Our target is a YlxP-like protein from the Terrabacteria group of bacteria, and the stretch we work with may be just one domain of it. Here is its sequence.

Target: MVVGIAEIRLLLPGPRSLKEKRRILRSLVDRIRVRYHVAVAEVGDQNLWNRATVGVACVSNEAAHAHQILGHVLHFVESNGEVEVDRVEVRLA

The site has two parts. One is a helix, running from Ala63 to Glu78, with histidines at 67, 72 and 75 and a greasy spot at Leu74. The other is a strand, Val85 to Leu92, where valines alternate with charged residues: Asp86, Arg87, Glu89, Arg91.

The binder is a minibinder of 66 residues.

Starting binder: SEEKKLKQLKELLSNLASTKASYQPYKKRLEKAKNLEEAIEVARDLEKNSVFSATTIDSIIETALQ

A model of the two together, with the target as the first chain:
Amino acid sequence: MVVGIAEIRLLLPGPRSLKEKRRILRSLVDRIRVRYHVAVAEVGDQNLWNRATVGVACVSNEAAHAHQILGHVLHFVESNGEVEVDRVEVRLA
Amino acid sequence: SEEKKLKQLKELLSNLASTKASYQPYKKRLEKAKNLEEAIEVARDLEKNSVFSATTIDSIIETALQ
């Protein structure tokens, strides 16, 4: 059993309040969860309106498959017009 | 086999390089890589010039070489 873990640091250039940021992040997180069936949440920078840290986790039988799932999630995040990916850390457990 | 490891490494790195249009040159270099050493060189250049951490690149290389 392999657990794929991604920590994705985001910049949000548009929001001017925490309320605006939370709306963007809630939508992004919900869409990731529904589309990829992964565990996902905002895990850091909750008090900053122009940053967010999103955690993603998946379970697989194979390390290569875990990386493939996380890569698809990353592509989806990069395609979102309201966030910019600043840093990505992926590890397996 | 070395050929299987190279194929796996190319697939996993290409998946990362496909996440953003600015990474396309790395995808093209991966397609031309003839051996593991050349593919790992691309991986290290991607690490230096992308949002992906050293941990991320190490994990991909480890996965392909196991």
């Amino acid at each position: 059993m392999v657990v794929g873990i991604a920590e994705i640091r985001l910049l949000l250039p548009g929001p001017r309040s925490l309320k605006e940021k939370r709306r963007i992040l809630r939508s992004l997180v919900d869409r990731i969860r529904v589309r990829y069936h992964v565990a996902v949440a905002e895990v850091g920078d909750q008090n900053l309106w122009n940053r967010a840290t999103v955690g993603v986790a998946c379970v697989s039988n194979e390390a290569a498959h875990a990386h493939q799932i996380l890569g698809h999630v990353l592509h989806f995040v990069e395609s979102n017009g309201e966030v910019e990916v600043d840093r990505v850390e992926v590890r397996l457990a | 086999s070395e050929e299987k490891k190279l194929k796996q490494l190319k697939e996993l790195l290409s998946n990362l390089a496909s996440t953003k249009a600015s990474y396309q040159p790395y995808k093209k270099r991966l397609e031309k890589a003839k051996n593991l050493e050349e593919a790992i060189e691309v991986a290290r250049d991607l690490e230096k010039n992308s949002v992906f951490s050293a941990t991320t690149i190490d994990s991909i290389i480890e996965t392909a070489l196991q």

In the starting model, the binder's helix 1 and helix 4 lie against the target's helix. Leu12 touches Ala64, Thr19 touches Leu74 and His75, and Ile60 and Thr63 reach His67. The loop from Val51 to Ser53 runs along the target's strand, pairing backbone to backbone with Val88.

Every structure and every effect on binding here is computed by a prediction model; none was measured in a laboratory. Each round changes a few residues in the best design so far, which I'll call the baseline. A variant predicted to do better becomes the new baseline; otherwise we set it aside. Try guessing each call before I give it.

## Round 1: positions 15 and 54

Serine in place of Asn15, in helix 1, and phenylalanine in place of Ala54, in helix 4. So, this double variant versus the baseline: the variant is predicted to bind more weakly, and the baseline stays.

Asn15 brushes four target residues, His67, Gln68, Gly71 and His72. Serine keeps only a light touch on Gly71, probably because it is shorter. Phe54, for all its size, finds no more than Ala54 did, a glancing contact with Arg87. The two mutations came together, so neither can be blamed alone.

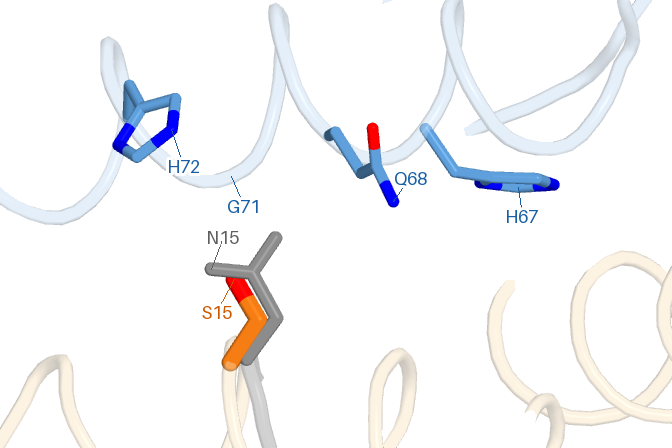
Serine (orange) in place of Asn15 (gray), with target residues His67, Gln68, Gly71 and His72 in blue. In every panel, a dashed line is a polar contact in that particular model; the text counts only contacts that most of the models share.

## Round 2: positions 52 and 53

Two neighbors in the strand-pairing loop: tryptophan in place of Phe52 and glutamate in place of Ser53. Following these mutations, the complex with the target is predicted to be less stable. The baseline stays.

Tryptophan holds Val88 and adds Leu74, which looks like a gain. Glu53 keeps the backbone pairing with Val88, but its side chain gives up a hydrogen bond to that same backbone and now sits near the target's Glu89. Two negative charges close together are a plausible cost, though the pair of mutations can't be separated.

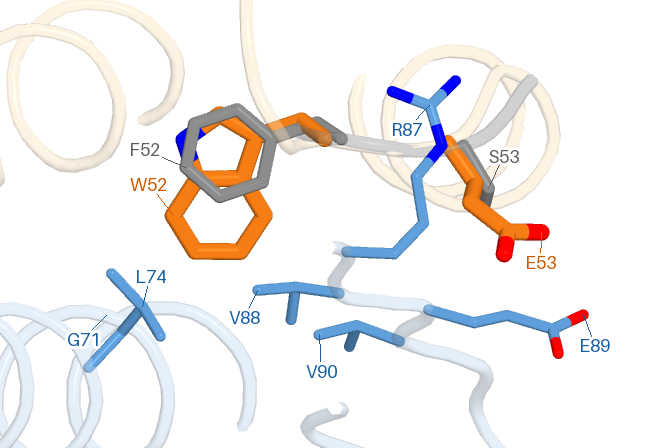
Tryptophan in place of Phe52 and glutamate in place of Ser53, near target residues Leu74, Arg87, Val88 and Glu89.

## Round 3: positions 51, 59 and 66

Phenylalanine in place of Val51, alanine in place of Ser59, and lysine in place of Gln66. Predicted call: next to nothing happens to binding. With no real gain, the baseline stays.

Phe51 still pairs with Val88 through its backbone but loses touch with Asp86. Ala59 can't make the hydrogen bond that Ser59 made to His67, yet Thr63 now makes one there instead. Position 66 has no lasting contact either way. It reads like small losses offset by small gains.

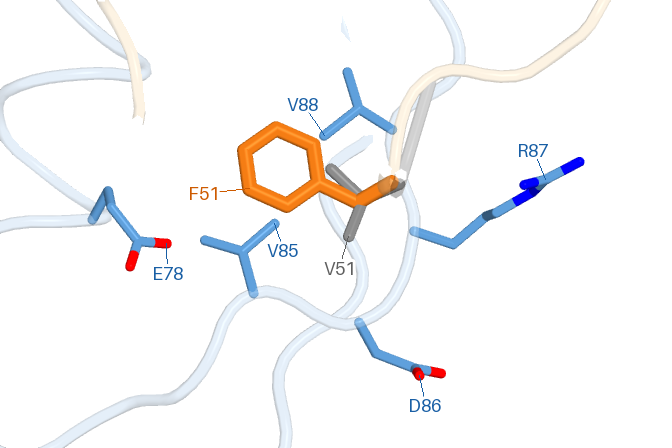
Phenylalanine in place of Val51, beside target residues Val85, Asp86, Arg87 and Val88.

## Round 4: positions 8 and 18

Both in helix 1: isoleucine in place of Gln8 and glycine in place of Ser18. So, this variant versus the baseline: it is predicted to bind tighter. Both mutations carry forward.

Neither residue does much at the interface itself. Gln8 only grazed Ala64, and Ile8 has no steady contact; position 18 grazes His75 before and after. The changes are next door. Asn15's backbone now hydrogen-bonds to His75, and Phe52 reaches Leu74, while Thr19 lets go of Leu74. Those contacts fit the call but hardly prove it.

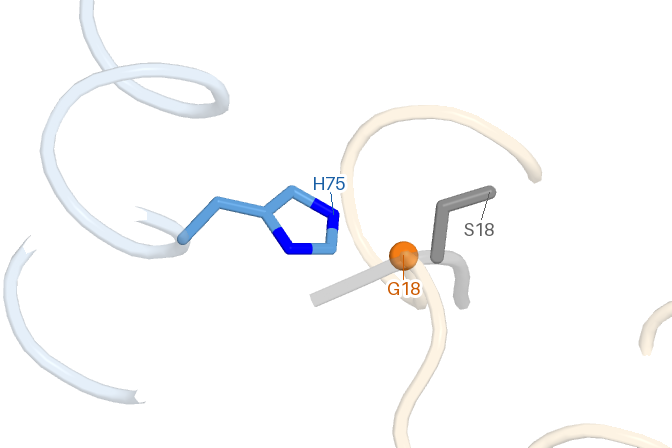
Glycine in place of Ser18, close to target residue His75.

## Round 5: positions 52 and 53

Back to the loop, with arginine in place of Phe52 and tyrosine in place of Ser53. Following this pair, the complex is predicted to be much less stable. The baseline stays.

Phe52 was touching Leu74 and Val88, both greasy. Arg52 leaves them for Val85, and Tyr53 hydrogen-bonds to Glu78. There are new contacts elsewhere too, including a salt bridge from Lys20 to Glu78. But Val51 loses Val85 and Asp86, and Asn15 loses its bond to His75. My inference is that a charged side chain is a poor replacement for an aromatic one beside Leu74.

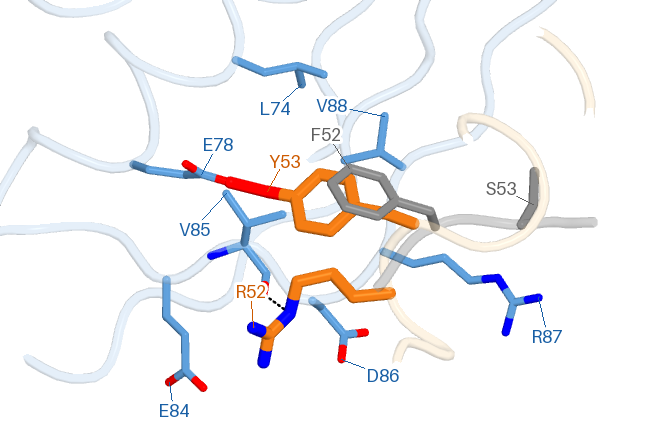
Arginine in place of Phe52 and tyrosine in place of Ser53, with target residues Leu74, Glu78, Val85 and Val88.

## Round 6: positions 15 and 50

Aspartate in place of Asn15 and alanine in place of Ser50, in the loop. Predicted call: this reduces binding. The baseline stays.

Asp15 keeps the backbone hydrogen bond to His75, so that isn't the problem. Ser50 had only grazed Arg87, and Ala50 doesn't touch anything steadily. The visible losses are in the neighbors: Val51's side chain no longer touches Val88, and Ser53's no longer touches Glu89. Why these mutations would cause that, the contacts don't say.

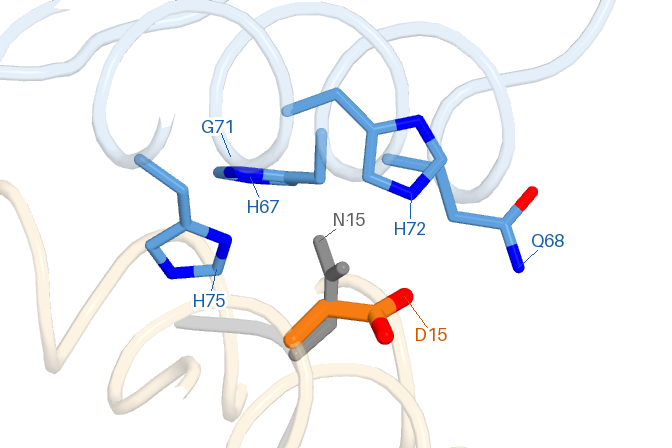
Aspartate in place of Asn15, near target residues His67, Gln68, Gly71, His72 and His75.

## Round 7: positions 19 and 43

Phenylalanine in place of Thr19, near the end of helix 1, and glycine in place of Ala43, in helix 3. So, the variant versus the baseline: tighter binding is predicted, and both mutations carry forward.

In the baseline, Thr19 has no steady partner. Phe19 touches Leu74, Glu78 and Val85, bridging the target's helix and strand. Leu12 also gains His67, and Lys20 forms a salt bridge with Glu78. The loop gives up a few contacts in exchange. A big aromatic beside Leu74 and Val85 is a natural explanation, but position 43, away from the target, changed too.

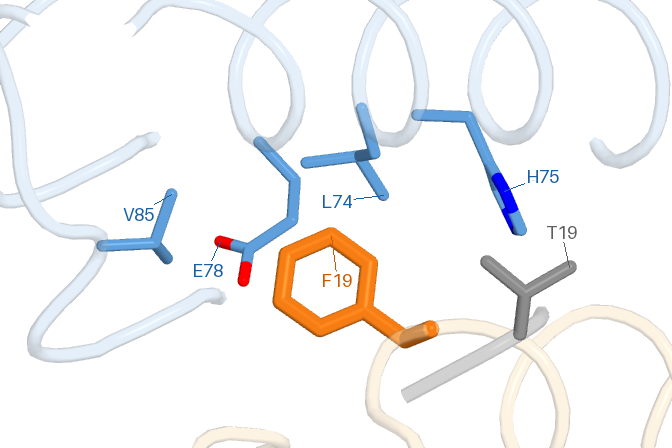
Phenylalanine in place of Thr19, among target residues Leu74, His75, Glu78 and Val85.

## Round 8: positions 19 and 60

Leucine in place of Phe19 and serine in place of Ile60, in helix 4. Following these two, the complex is predicted to be far less stable. The baseline stays.

Leu19 still meets Leu74 and Glu78 and picks up His75, but drops Val85. Ser60 barely grazes His67, where Ile60 sat firmly. Both changes shrink a greasy side chain, which likely costs nonpolar contact. How the damage divides between them, we can't tell.

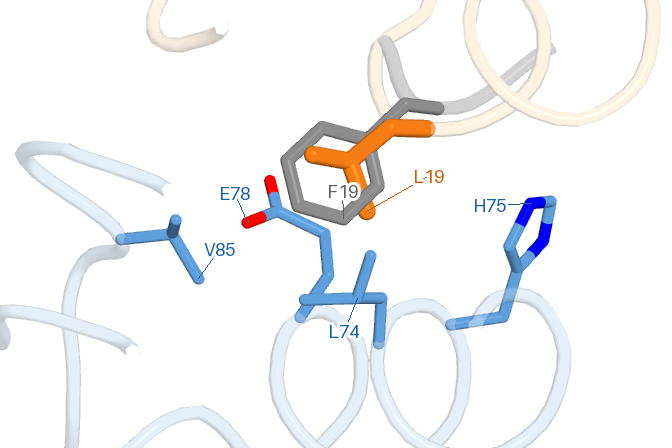
Leucine in place of Phe19, with target residues Leu74, His75, Glu78 and Val85.

## Round 9: positions 11 and 15

Aspartate in place of Glu11 and leucine in place of Asn15, both in helix 1. Predicted call: binding stays about where it was. The baseline stays as well.

Glu11 was hydrogen-bonded to Gln68; Asp11, one carbon shorter, has no steady contact. Leu15 goes the other way, touching Gln68, Gly71 and His75 while its backbone keeps the bond to His75. Perhaps the gain and the loss cancel.

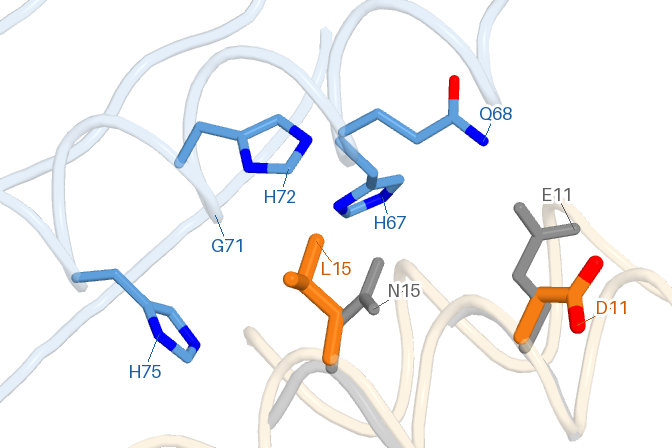
Leucine in place of Asn15 and aspartate in place of Glu11, near target residues Gln68, Gly71 and His75.

## Round 10: positions 12, 15 and 53

Methionine in place of Leu12, alanine in place of Asn15, and arginine in place of Ser53. So, this triple variant versus the baseline: much weaker binding is predicted. The baseline stays.

Met12 keeps His67 but loses Ala64. Ala15 loses the bond to His75. Arg53 holds the backbone pairing with Val88 and touches Glu89, an opposite charge, but it also sits close to Arg87, a like one. That repulsion may hurt, alongside losses at Thr55 and Thr63. Three mutations, no single culprit.

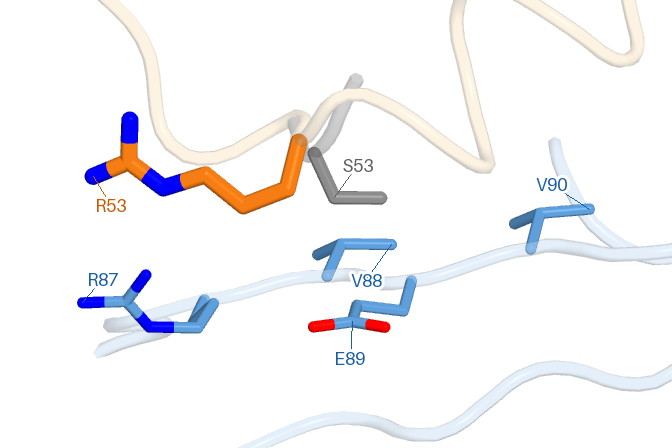
Arginine in place of Ser53, with target residues Arg87, Val88 and Glu89.

## Round 11: positions 11 and 51

Leucine in place of Glu11 and alanine in place of Val51. Following these mutations, the complex is predicted to be far less stable, so the baseline stays.

Leu11 swaps a hydrogen bond to Gln68 for a light touch. Ala51 still pairs with Val88 by its backbone, but its small side chain no longer reaches Val85 or Asp86. New hydrogen bonds appear, Asn15 to His75 and Ser53 to Glu89, and evidently don't rescue the prediction. Lost side-chain bulk at 51 is a reasonable suspect, no more.

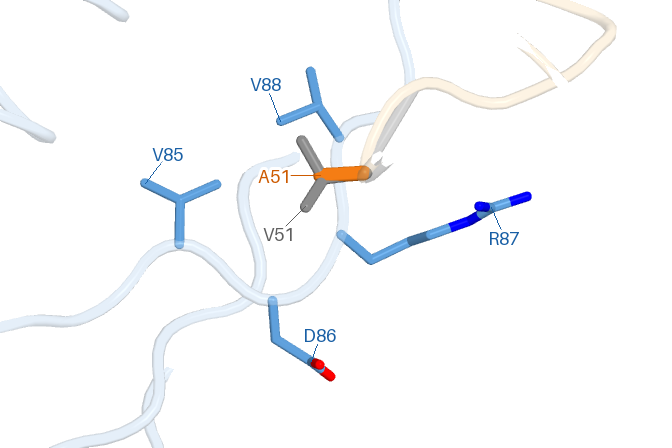
Alanine in place of Val51, beside target residues Val85, Asp86, Arg87 and Val88.

## Round 12: positions 19, 20 and 60

Leucine in place of Phe19, isoleucine in place of Lys20, and threonine in place of Ile60. Predicted call: binding drops sharply. The baseline stays.

Here the model doesn't settle on a way of docking, so there are no new contacts to trust. What we know is what was at stake: Phe19 on Leu74, Glu78 and Val85, Ile60 on His67, and Lys20's salt bridge to Glu78. Isoleucine carries no charge, so that salt bridge cannot form.

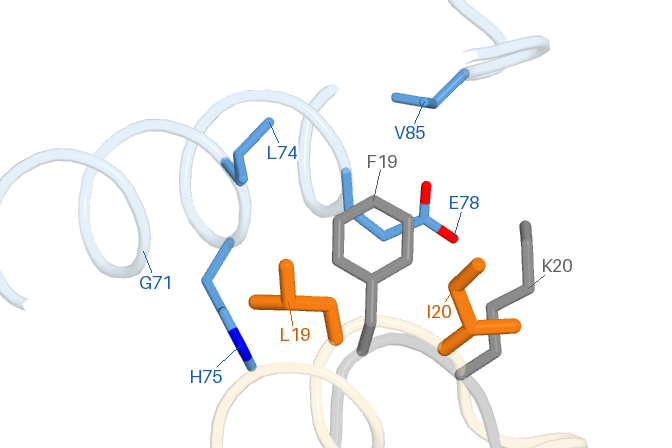
Leucine in place of Phe19 and isoleucine in place of Lys20, shown against target residues Leu74, His75, Glu78 and Val85.

## Round 13: positions 19, 20 and 59

Methionine in place of Phe19, glutamate in place of Lys20, and isoleucine in place of Ser59, in helix 4. So, the variant versus the baseline: far weaker binding is predicted, and the baseline stays.

Again, no reliable docked arrangement comes out. Glutamate at 20 reverses the charge that was paired with Glu78, which would be expected to repel. Isoleucine at 59 also can't replace the serine's hydrogen bond to His67. With three changes at once, that's as far as we can go.

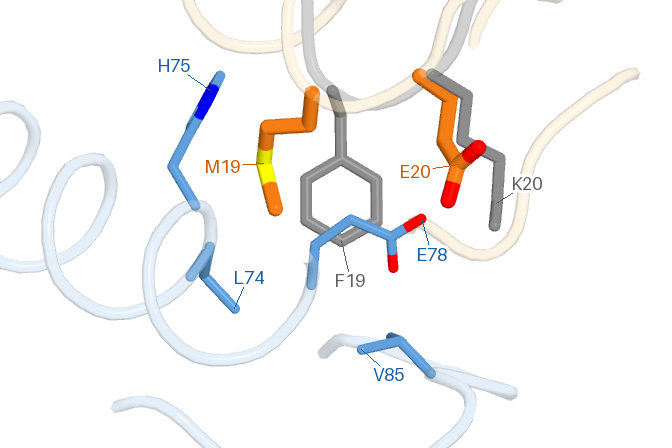
Methionine in place of Phe19 and glutamate in place of Lys20, shown against target residues Leu74, His75, Glu78 and Val85.

## Round 14: positions 51 and 60

Leucine in place of Val51 and leucine in place of Ile60. Following this gentle-looking pair, the complex is predicted to be much less stable. The baseline stays.

This one is humbling. Leu51 keeps Val85, Asp86 and the backbone pairing with Val88. Leu60 keeps His67. The losses are indirect: Leu12 leaves His67, and Thr56 loses its hydrogen bond to Val88's backbone. That seems little for so large a drop, and the contacts don't fully account for it.

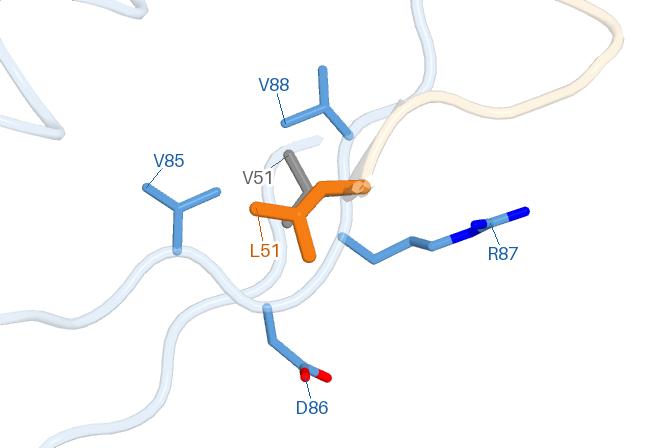
Leucine in place of Val51, with target residues Val85, Asp86, Arg87 and Val88.

## Round 15: positions 15, 27 and 55

Leucine in place of Asn15, valine in place of Lys27, in helix 2, and glutamate in place of Thr55, in helix 4. Predicted call: this enhances binding. All three carry forward.

Leu15 touches Gln68, Gly71 and His75 and keeps its backbone bond to His75. Position 27 has no steady contact before or after. Glu55 sits uncomfortably near Glu89 but now meets Arg91, and that opposite charge may more than compensate. Phe19 gains His75, too. The credit belongs to the set.

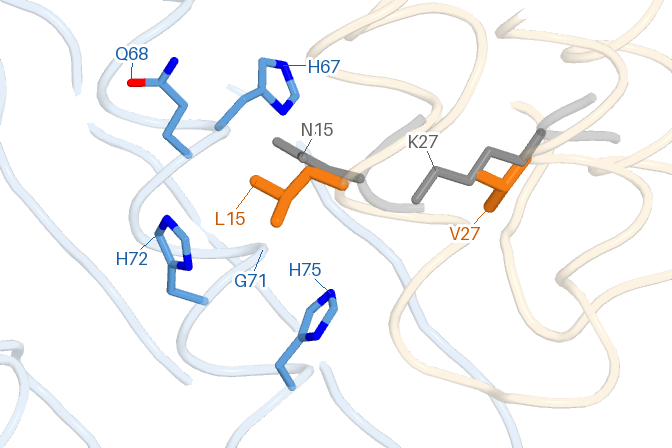
Leucine in place of Asn15 and valine in place of Lys27, with target residues Gln68, Gly71 and His75.

## Round 16: positions 16 and 51

Glutamate in place of Leu16, in helix 1, and phenylalanine in place of Val51. So, this variant versus the baseline: much weaker binding is predicted. The baseline stays.

The docking is too uncertain to read. Leu16 had light contact with Gly71 and Leu74, and a negative charge is a poor match for a leucine. Phe51 was roughly neutral in other company earlier, so its share here is unclear.

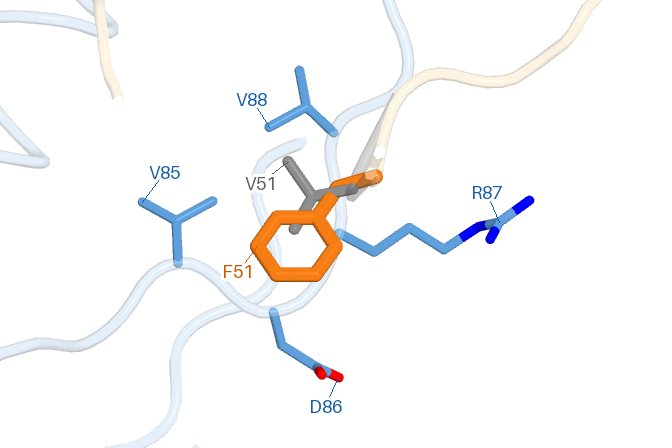
Phenylalanine in place of Val51, shown against target residues Val85, Asp86, Arg87 and Val88.

## Round 17: positions 53, 55 and 60

Histidine in place of Ser53, lysine in place of Glu55, and histidine in place of Ile60. Following these three, the complex is predicted to be far less stable, and the baseline stays.

Once more there is no dependable docked model. Lysine at 55 would suit Glu89 but bring a like charge toward Arg91. Histidine at 60 puts a more polar ring where isoleucine had met His67. Any of the three could matter.

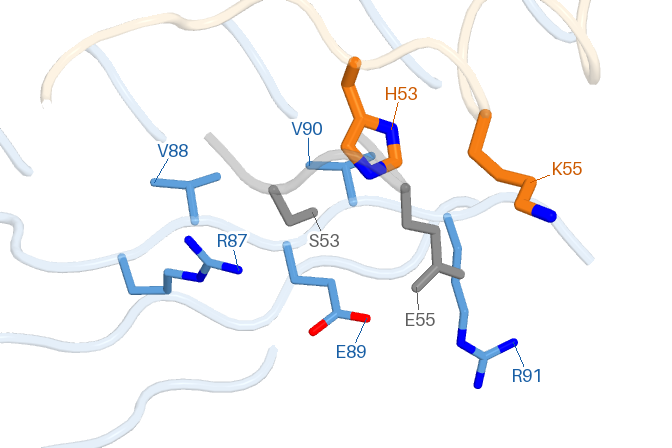
Histidine in place of Ser53 and lysine in place of Glu55, shown against target residues Val88, Glu89 and Arg91.

## Round 18: positions 15, 19 and 55

Asparagine in place of Leu15, threonine in place of Phe19, and threonine in place of Glu55: three residues return to what they were at the start. Predicted call: this reduces binding. The baseline stays.

Asn15 adds a side-chain hydrogen bond to His75 but no longer touches Gln68. Thr19 keeps Leu74 and His75, yet loses Glu78, Val85 and its backbone bond to His75. Thr55 trades Arg91 for Glu89. Less nonpolar surface at 15 and 19 probably contributes.

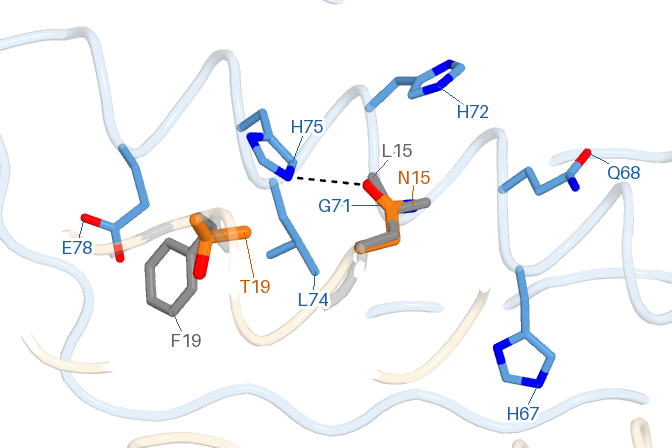
Asparagine in place of Leu15 and threonine in place of Phe19, near target residues Gln68, Gly71, Leu74, His75 and Glu78.

## Round 19: positions 55 and 63

Tyrosine in place of Glu55 and leucine in place of Thr63, both in helix 4. So, the variant versus the baseline: binding is predicted to be much weaker, and the baseline stays.

Tyr55 still touches Arg91 but has no negative charge to offer it. Leu63 stays on Ala63 and Ala64 and loses His67. Either could contribute; the contacts alone look too mild for a fall this large.

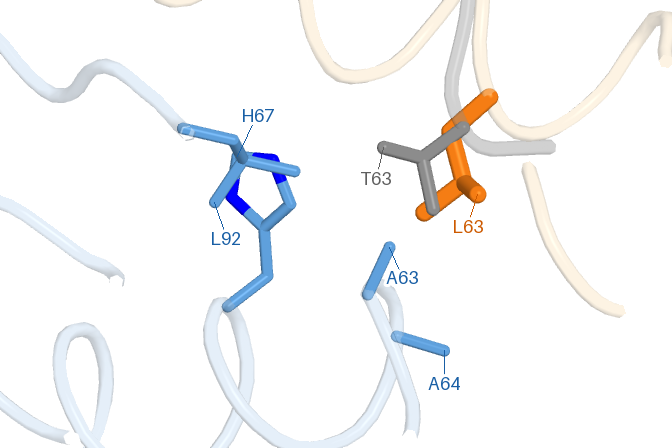
Leucine in place of Thr63, with target residues Ala63, Ala64 and His67.

## The best design

The best design is the one from round 15, and it is predicted to bind far better than the starting binder.

Final binder: SEEKKLKILKELLSLLAGFKASYQPYVKRLEKAKNLEEAIEVGRDLEKNSVFSAETIDSIIETALQ

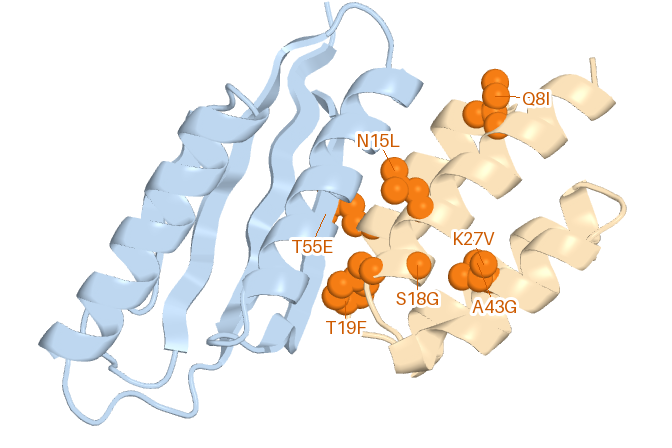
The whole final complex, target in pale blue and binder in pale orange, with the side chains that differ from the start as orange spheres.

## What this target wants from a binder

Against the target's helix, the predictions favor nonpolar side chains. At position 19 they favor phenylalanine, reaching Leu74, His75, Glu78 and Val85; leucine, methionine and threonine all appeared in weaker variants. At 15, leucine suits Gln68, Gly71 and His75, though it was neutral in one combination and helpful in another. Serine, aspartate, alanine and asparagine there all came with losses. Isoleucine at 60, on His67, was never replaced without a large predicted drop, but never replaced alone either.

Charge matters at the edges. Lysine at 20 pairs with Glu78, and glutamate at 55 can meet Arg91 despite Glu89 nearby.

Along the strand, keep the backbone pairing with Val88. Valine at 51, phenylalanine at 52 and small serine at 53 are the favored set, although phenylalanine at 51 was tolerated once. Avoid arginine at 52, and avoid bulky or charged residues at 53, where Arg87 and Glu89 both wait.

Most of these mutations traveled in company, so treat each lesson as a lead to test one residue at a time.